The target was an AMP-dependent ligase C-terminal domain-containing protein from Thermalbibacter longus, and the binder was a nanobody.

Here is the target: MGRVDDMFIVQGVNVFPSAVADVIASFKPRTTGEFQIRLPASGTRVDPPVPILVECGPQAGDLDELKRALQEAIRMKLIFRADVALVPQGELAPTGAMKRKVVVRADG

And here is the starting nanobody: QVQLVESGGGLVQAGGSLRLSCAASGFTSSIEYTAWYRQAPGKEREWVAAIITIVGEPKYADSVKGRFTISRDNAKNTVYLQMNSLKPEDTAVYYCYVLVNRHYWGQGTQVTVSA

Structure prediction before any mutation:
Amino acid sequence: MGRVDDMFIVQGVNVFPSAVADVIASFKPRTTGEFQIRLPASGTRVDPPVPILVECGPQAGDLDELKRALQEAIRMKLIFRADVALVPQGELAPTGAMKRKVVVRADG
Amino acid sequence: QVQLVESGGGLVQAGGSLRLSCAASGFTSSIEYTAWYRQAPGKEREWVAAIITIVGEPKYADSVKGRFTISRDNAKNTVYLQMNSLKPEDTAVYYCYVLVNRHYWGQGTQVTVSA
Repeated sequence: MGRVDDMFIVQGVNVFPSAVADVIASFKPRTTGEFQIRLPASGTRVDPPVPILVECGPQAGDLDELKRALQEAIRMKLIFRADVALVPQGELAPTGAMKRKVVVRADG
Repeated sequence: QVQLVESGGGLVQAGGSLRLSCAASGFTSSIEYTAWYRQAPGKEREWVAAIITIVGEPKYADSVKGRFTISRDNAKNTVYLQMNSLKPEDTAVYYCYVLVNRHYWGQGTQVTVSA
């Protein structure tokens, strides 16, 4: 779910988390589609590269290649540089009572 | 050669503390995700704690929150698990796990907590 209050700006480009979600999902089943964008504590403007956690899927293959492919797809389609960190399947799914968050701010 | 070497396991009384270490060497790519897992006899291996390098924020299983602390020494390429207020339920073989270009597991170190 993409919310207007989750939008951020990278070097003049408006980025909605739903657009990031579409790119990540386009790599299924190499990814699970789960991801988190890690932003600073406050502010709409974000300096690249933007840290994005992406969950490996069951057919992830070569992870170095997957990381590079994800970063290139984001750069080409969304016009910003991301620093993709791949995490194991299940890492980003809610555990316990926690709601899933797509944008996570520092200290927040 | 890729190596993960765990140490610091042993026998301790309930309420005690242990510090586990995992020294990583031989990796050609950046280590992005480091975790500790544990496996008690007859049970499935379970996730305990993790660090995601680019954000540096630790995460913990509910069963260990407030008692265990994961940390990383980048200069030594070593990950630690500080285990306080140990309970008999924490008895398990503890495994270091690293995700880079593939999944890497250490050999495990035994932790035994006596009543």

Residues are numbered sequentially along each chain, without an antibody numbering scheme. Every structure and outcome here was computed, so take them as plausible predictions that nobody has tested.

The site centred on the target's strands, with nonpolar P51, L53 and A85 to P88, bordered by charged R38 and D83. Helical L63, D64 and K67 and the loop residue E91 lay nearby. Substitutions were always in the nanobody, and each mutant was compared with the baseline, the best design up to then.

## Mutant 1: I52T+Y97F

I52T+Y97F was a poorer predicted binder. The nanobody's I52, in CDR2, had rested against target L53 and V87, and its Y97, in CDR3, against P88. The mutant could not be placed reliably. Threonine offers less nonpolar surface and phenylalanine lacks a hydroxyl, but either change could have been responsible.

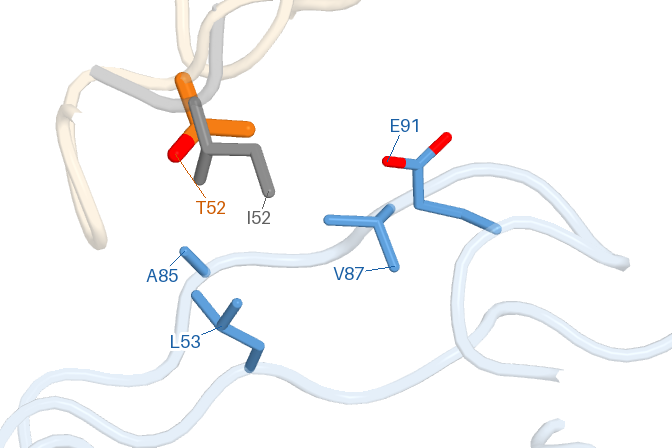
I52T on the earlier design's pose near target L53, A85, V87 and E91, with the old side chain gray, the new one orange and target residues blue. Throughout, dashed lines are the polar contacts of just the one model drawn; the text counts only contacts that most of the models share.

## Mutant 2: R102F

With R102F, computed binding held about level. Arginine and phenylalanine both only grazed target L63, so this CDR3 position probably sat too far out to matter much. The nanobody's N101 gained a backbone hydrogen bond to L63, but the baseline stayed.

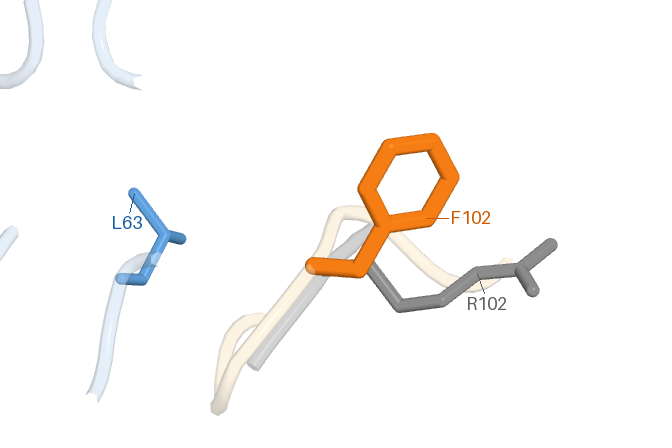
R102F beside target L63.

## Mutant 3: Y97K+N101D

Y97K+N101D brought a predicted loss, and the binding geometry became uncertain. In CDR3, Y97 had touched target P88, while N101 had brushed L63 and D64. Lysine may suit a proline surface poorly, and aspartate might be repelled by D64, though the two effects could not be separated.

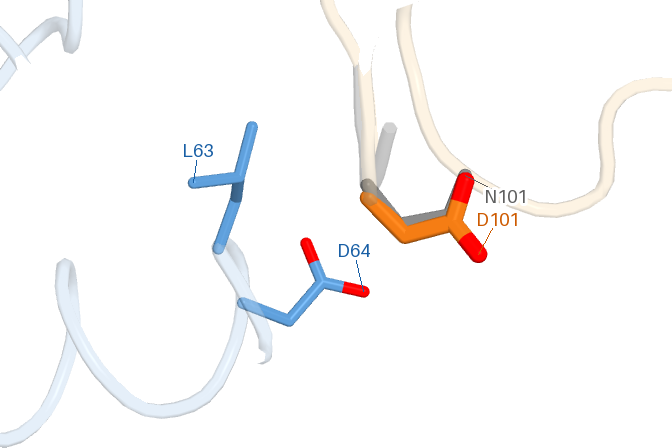
N101D near target L63 and D64.

## Mutant 4: E32D+I54L

For E32D+I54L, computed binding went up sharply. In CDR1, D32 kept the glutamate's salt bridge to target K67 and its contact with A85, and added a hydrogen bond to the L86 backbone. In CDR2, L54 still met target P51 and A85, but exchanged L53 for D83.

In CDR3, L99 now reached target L86, and N101 formed a backbone hydrogen bond with L63. A shorter acid and a differently branched hydrophobe may have let the loops settle closer. The credit belonged to the pair, which became the baseline.

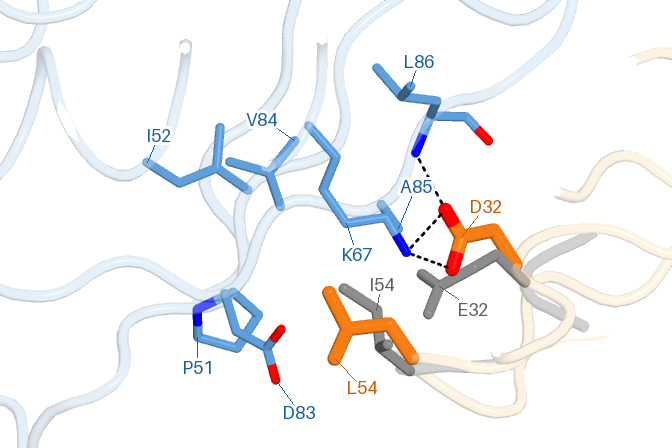
E32D+I54L among target P51, K67, D83, A85 and L86.

## Mutant 5: V55Y

V55Y caused a large predicted loss. The small CDR2 valine had leaned on target R38, and with tyrosine no dependable arrangement emerged. The ring may have been awkward to accommodate, though there were no reliable contacts to show it.

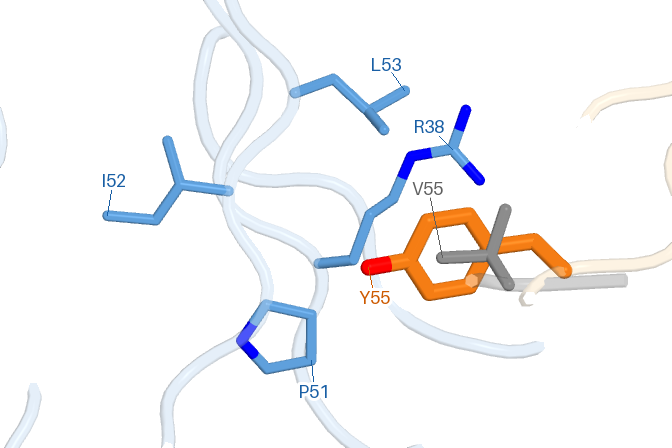
V55Y near target R38, P51, I52 and L53.

## Mutant 6: L54K

Computed binding went down with L54K. The lysine kept contact with target D83 and A85, made a salt bridge to D83 and hydrogen-bonded to the V84 backbone. However, it left P51 and came close to the like-charged K67, while the nanobody's D32 lost its bond to target L86. Those costs apparently outweighed the new polar contacts.

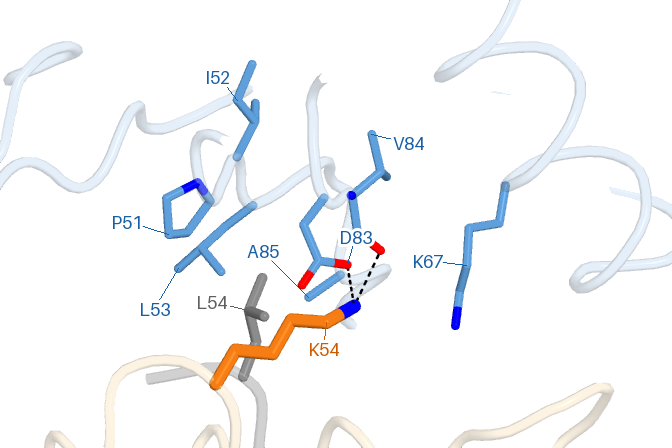
L54K with target P51, K67, D83, V84 and A85.

## Mutant 7: L54V+L99G

L54V+L99G was a much poorer predicted binder, with no trustworthy placement. L54 had covered target P51, D83 and A85, and L99 had covered L63 and L86 to P88. Shrinking both probably removed too much nonpolar surface, and glycine may also have loosened CDR3.

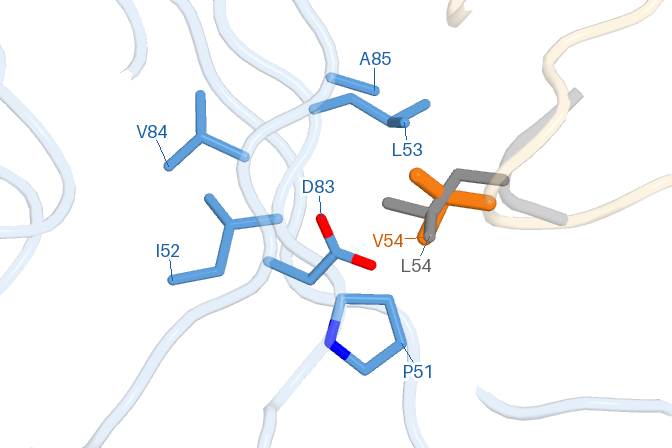
L54V near target P51, L53, D83 and A85.

## Mutant 8: V100S

V100S gave a predicted gain and became the baseline. This CDR3 valine had only skimmed target L63 and D64, and the serine just skimmed L63. Over in CDR1, S30 gained a hydrogen bond to target K67. The benefit may have been indirect, since the serine's own contacts did not explain it.

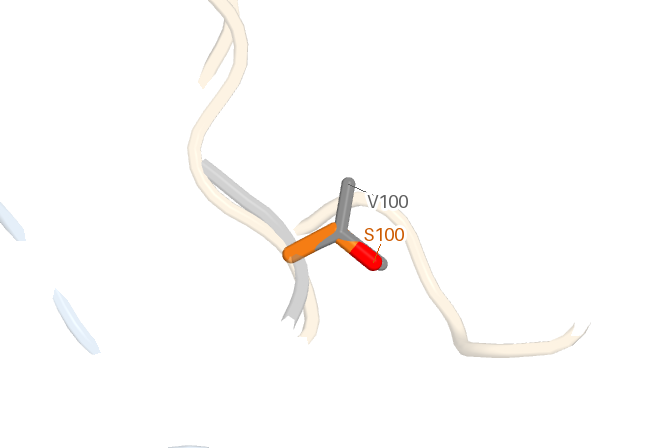
V100S, with no target residue close enough to be drawn.

## Mutant 9: D32Q+Y33Q

D32Q+Y33Q was far inferior by the score, and its position on the target was unresolved. D32 had bonded to target K67 and L86, while Y33 had lain across V87, P88 and E91, hydrogen-bonding to E91. The glutamines removed both a charge and a ring from CDR1, and either might have mattered.

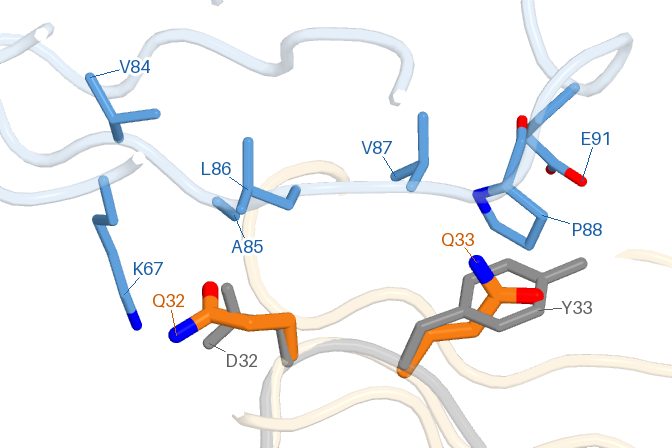
D32Q+Y33Q on the earlier design's pose, near target K67, A85 to P88 and E91.

## Mutant 10: V55Y

V55Y, now on the baseline carrying S100, was a poorer predicted binder. Where valine had touched only target R38, tyrosine also reached P51 and L53, but the nanobody's L54 lost contact with D83. The ring perhaps displaced its neighbour, which would fit the earlier V55Y result.

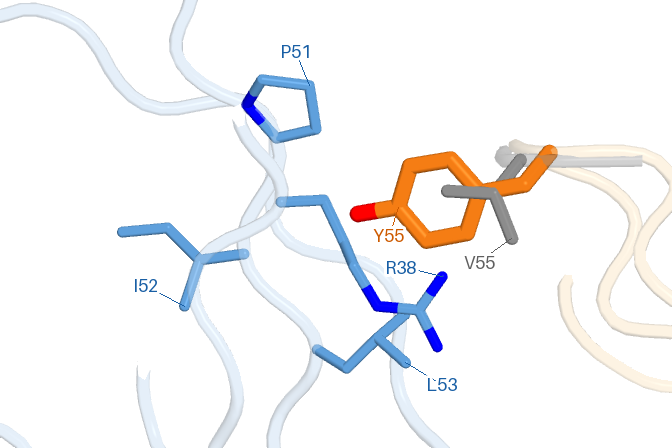
V55Y against target R38, P51, I52 and L53.

## Mutant 11: L54Y+L99W

Computed binding fell steeply for L54Y+L99W, and the model found no convincing fit. The leucines had sat against the target's P51 and A85 patch and its L63 and L86 to P88 patch. Aromatic rings may have been too bulky for one or both.

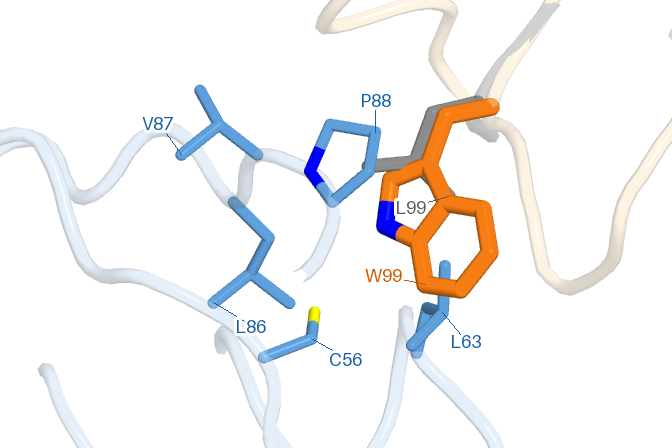
L99W near target C56, L63 and L86 to P88.

## Mutant 12: D32F+L99H

D32F+L99H produced a large predicted loss. F32 made no lasting contact, giving up the aspartate's links to target K67, A85 and L86. H99 kept all the leucine's partners and added a hydrogen bond to the L86 backbone. Elsewhere, the nanobody's S30, Y97 and N101 lost their links to target K67, P88 and L63, respectively. The contacts cast more suspicion on losing the acid, without isolating it.

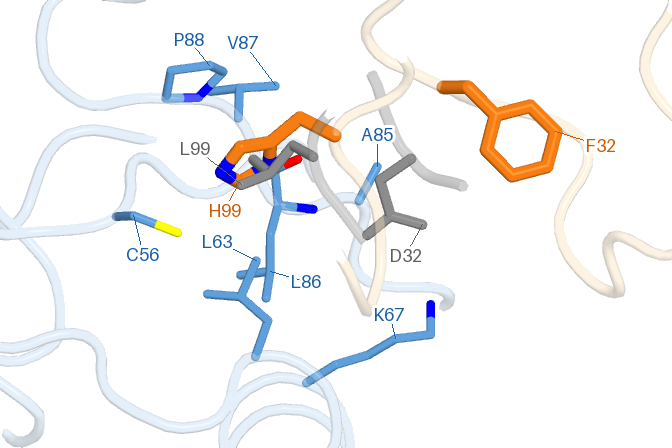
D32F+L99H with target L63, K67 and A85 to P88.

## Mutant 13: P58T+L99I

P58T+L99I was a better predicted binder, and both substitutions were carried forward. Neither residue at CDR2 position 58 made consistent target contact. I99 kept target L86, V87 and P88 but released L63, which the nanobody's H103 now touched. CDR3 may have shared out this nonpolar surface more comfortably, or threonine may have helped indirectly.

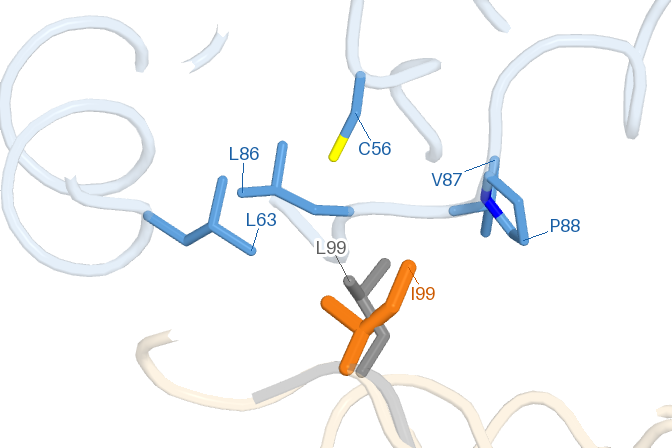
L99I near target C56, L63 and L86 to P88.

## Mutant 14: E57M+R102K

With E57M+R102K, computed binding dropped. E57, in CDR2, had formed a salt bridge with target R38, whereas methionine only brushed Q36, R38 and L53. K102 stayed as marginal to target L63 as the arginine had been, so the missing salt bridge was the likelier cause.

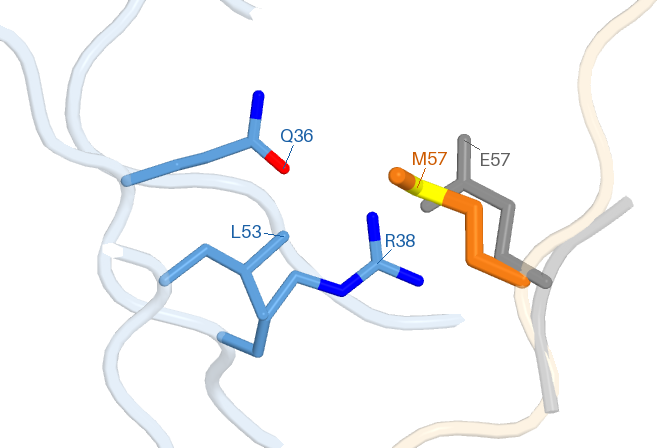
E57M near target Q36, R38 and L53.

## Mutant 15: T53V+S100A

T53V+S100A left computed binding essentially unchanged, and was not kept. CDR2 position 53 had no persistent target contact either way, and both serine and alanine at 100 just grazed target L63 and D64. The serine's hydroxyl therefore seemed dispensable.

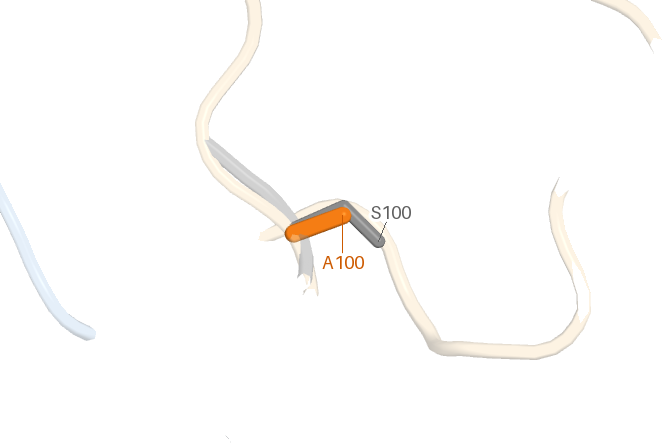
S100A, with no target residue near enough to be drawn.

## Mutant 16: D32E+I99Y

D32E+I99Y was a far poorer predicted binder and could not be positioned with any certainty. The longer acid may have forfeited D32's bond to the target L86 backbone, and the ring may have crowded L86 to P88, where I99 had sat. Glutamate had reached target K67 in the starting design, so it could not simply be blamed.

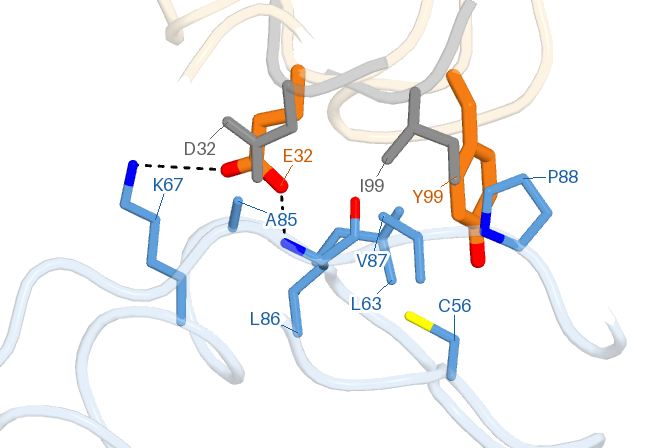
D32E+I99Y near target L63, K67 and A85 to P88.

## What the target wanted

The best design was mutant 13, carrying E32D+I54L+P58T+L99I+V100S. It was a far better predicted binder than the start, with a confidently modelled interface.

Here is its sequence: QVQLVESGGGLVQAGGSLRLSCAASGFTSSIDYTAWYRQAPGKEREWVAAIITLVGETKYADSVKGRFTISRDNAKNTVYLQMNSLKPEDTAVYYCYVISNRHYWGQGTQVTVSA

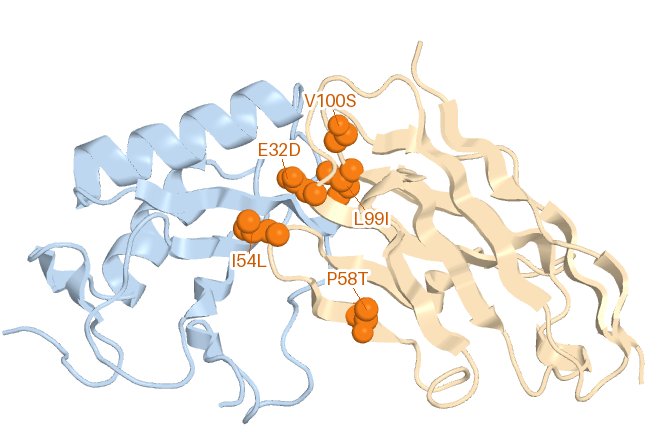
The whole final complex, with the target pale blue, the nanobody pale orange and the side chains that differ from the start as orange spheres.

The predictions favored medium aliphatic side chains over the target's strands: the nanobody's I52 on L53 and V87, L54 on P51 and A85, and I99 on L86 to P88. Its Y33 and Y97 met target P88, while H103 covered C56 and L63. Valine suited nanobody position 55 better than tyrosine.

Around that core, they favored complementary charges, with the nanobody's D32 facing K67, E57 facing R38 and K59 facing E91. The short D32 also reached the target's L86 backbone, and the nanobody's S29, S30 and N101 hydrogen-bonded to helical D64, K67 and L63, respectively. Small side chains suited nanobody position 100, while 53 and 102 appeared tolerant.

They disfavored lysine at nanobody position 54, close to target K67. On the weaker evidence of paired substitutions, they also argued against removing the acids at 32 and 57, and against shrinking 54 and 99 or filling them with aromatic rings.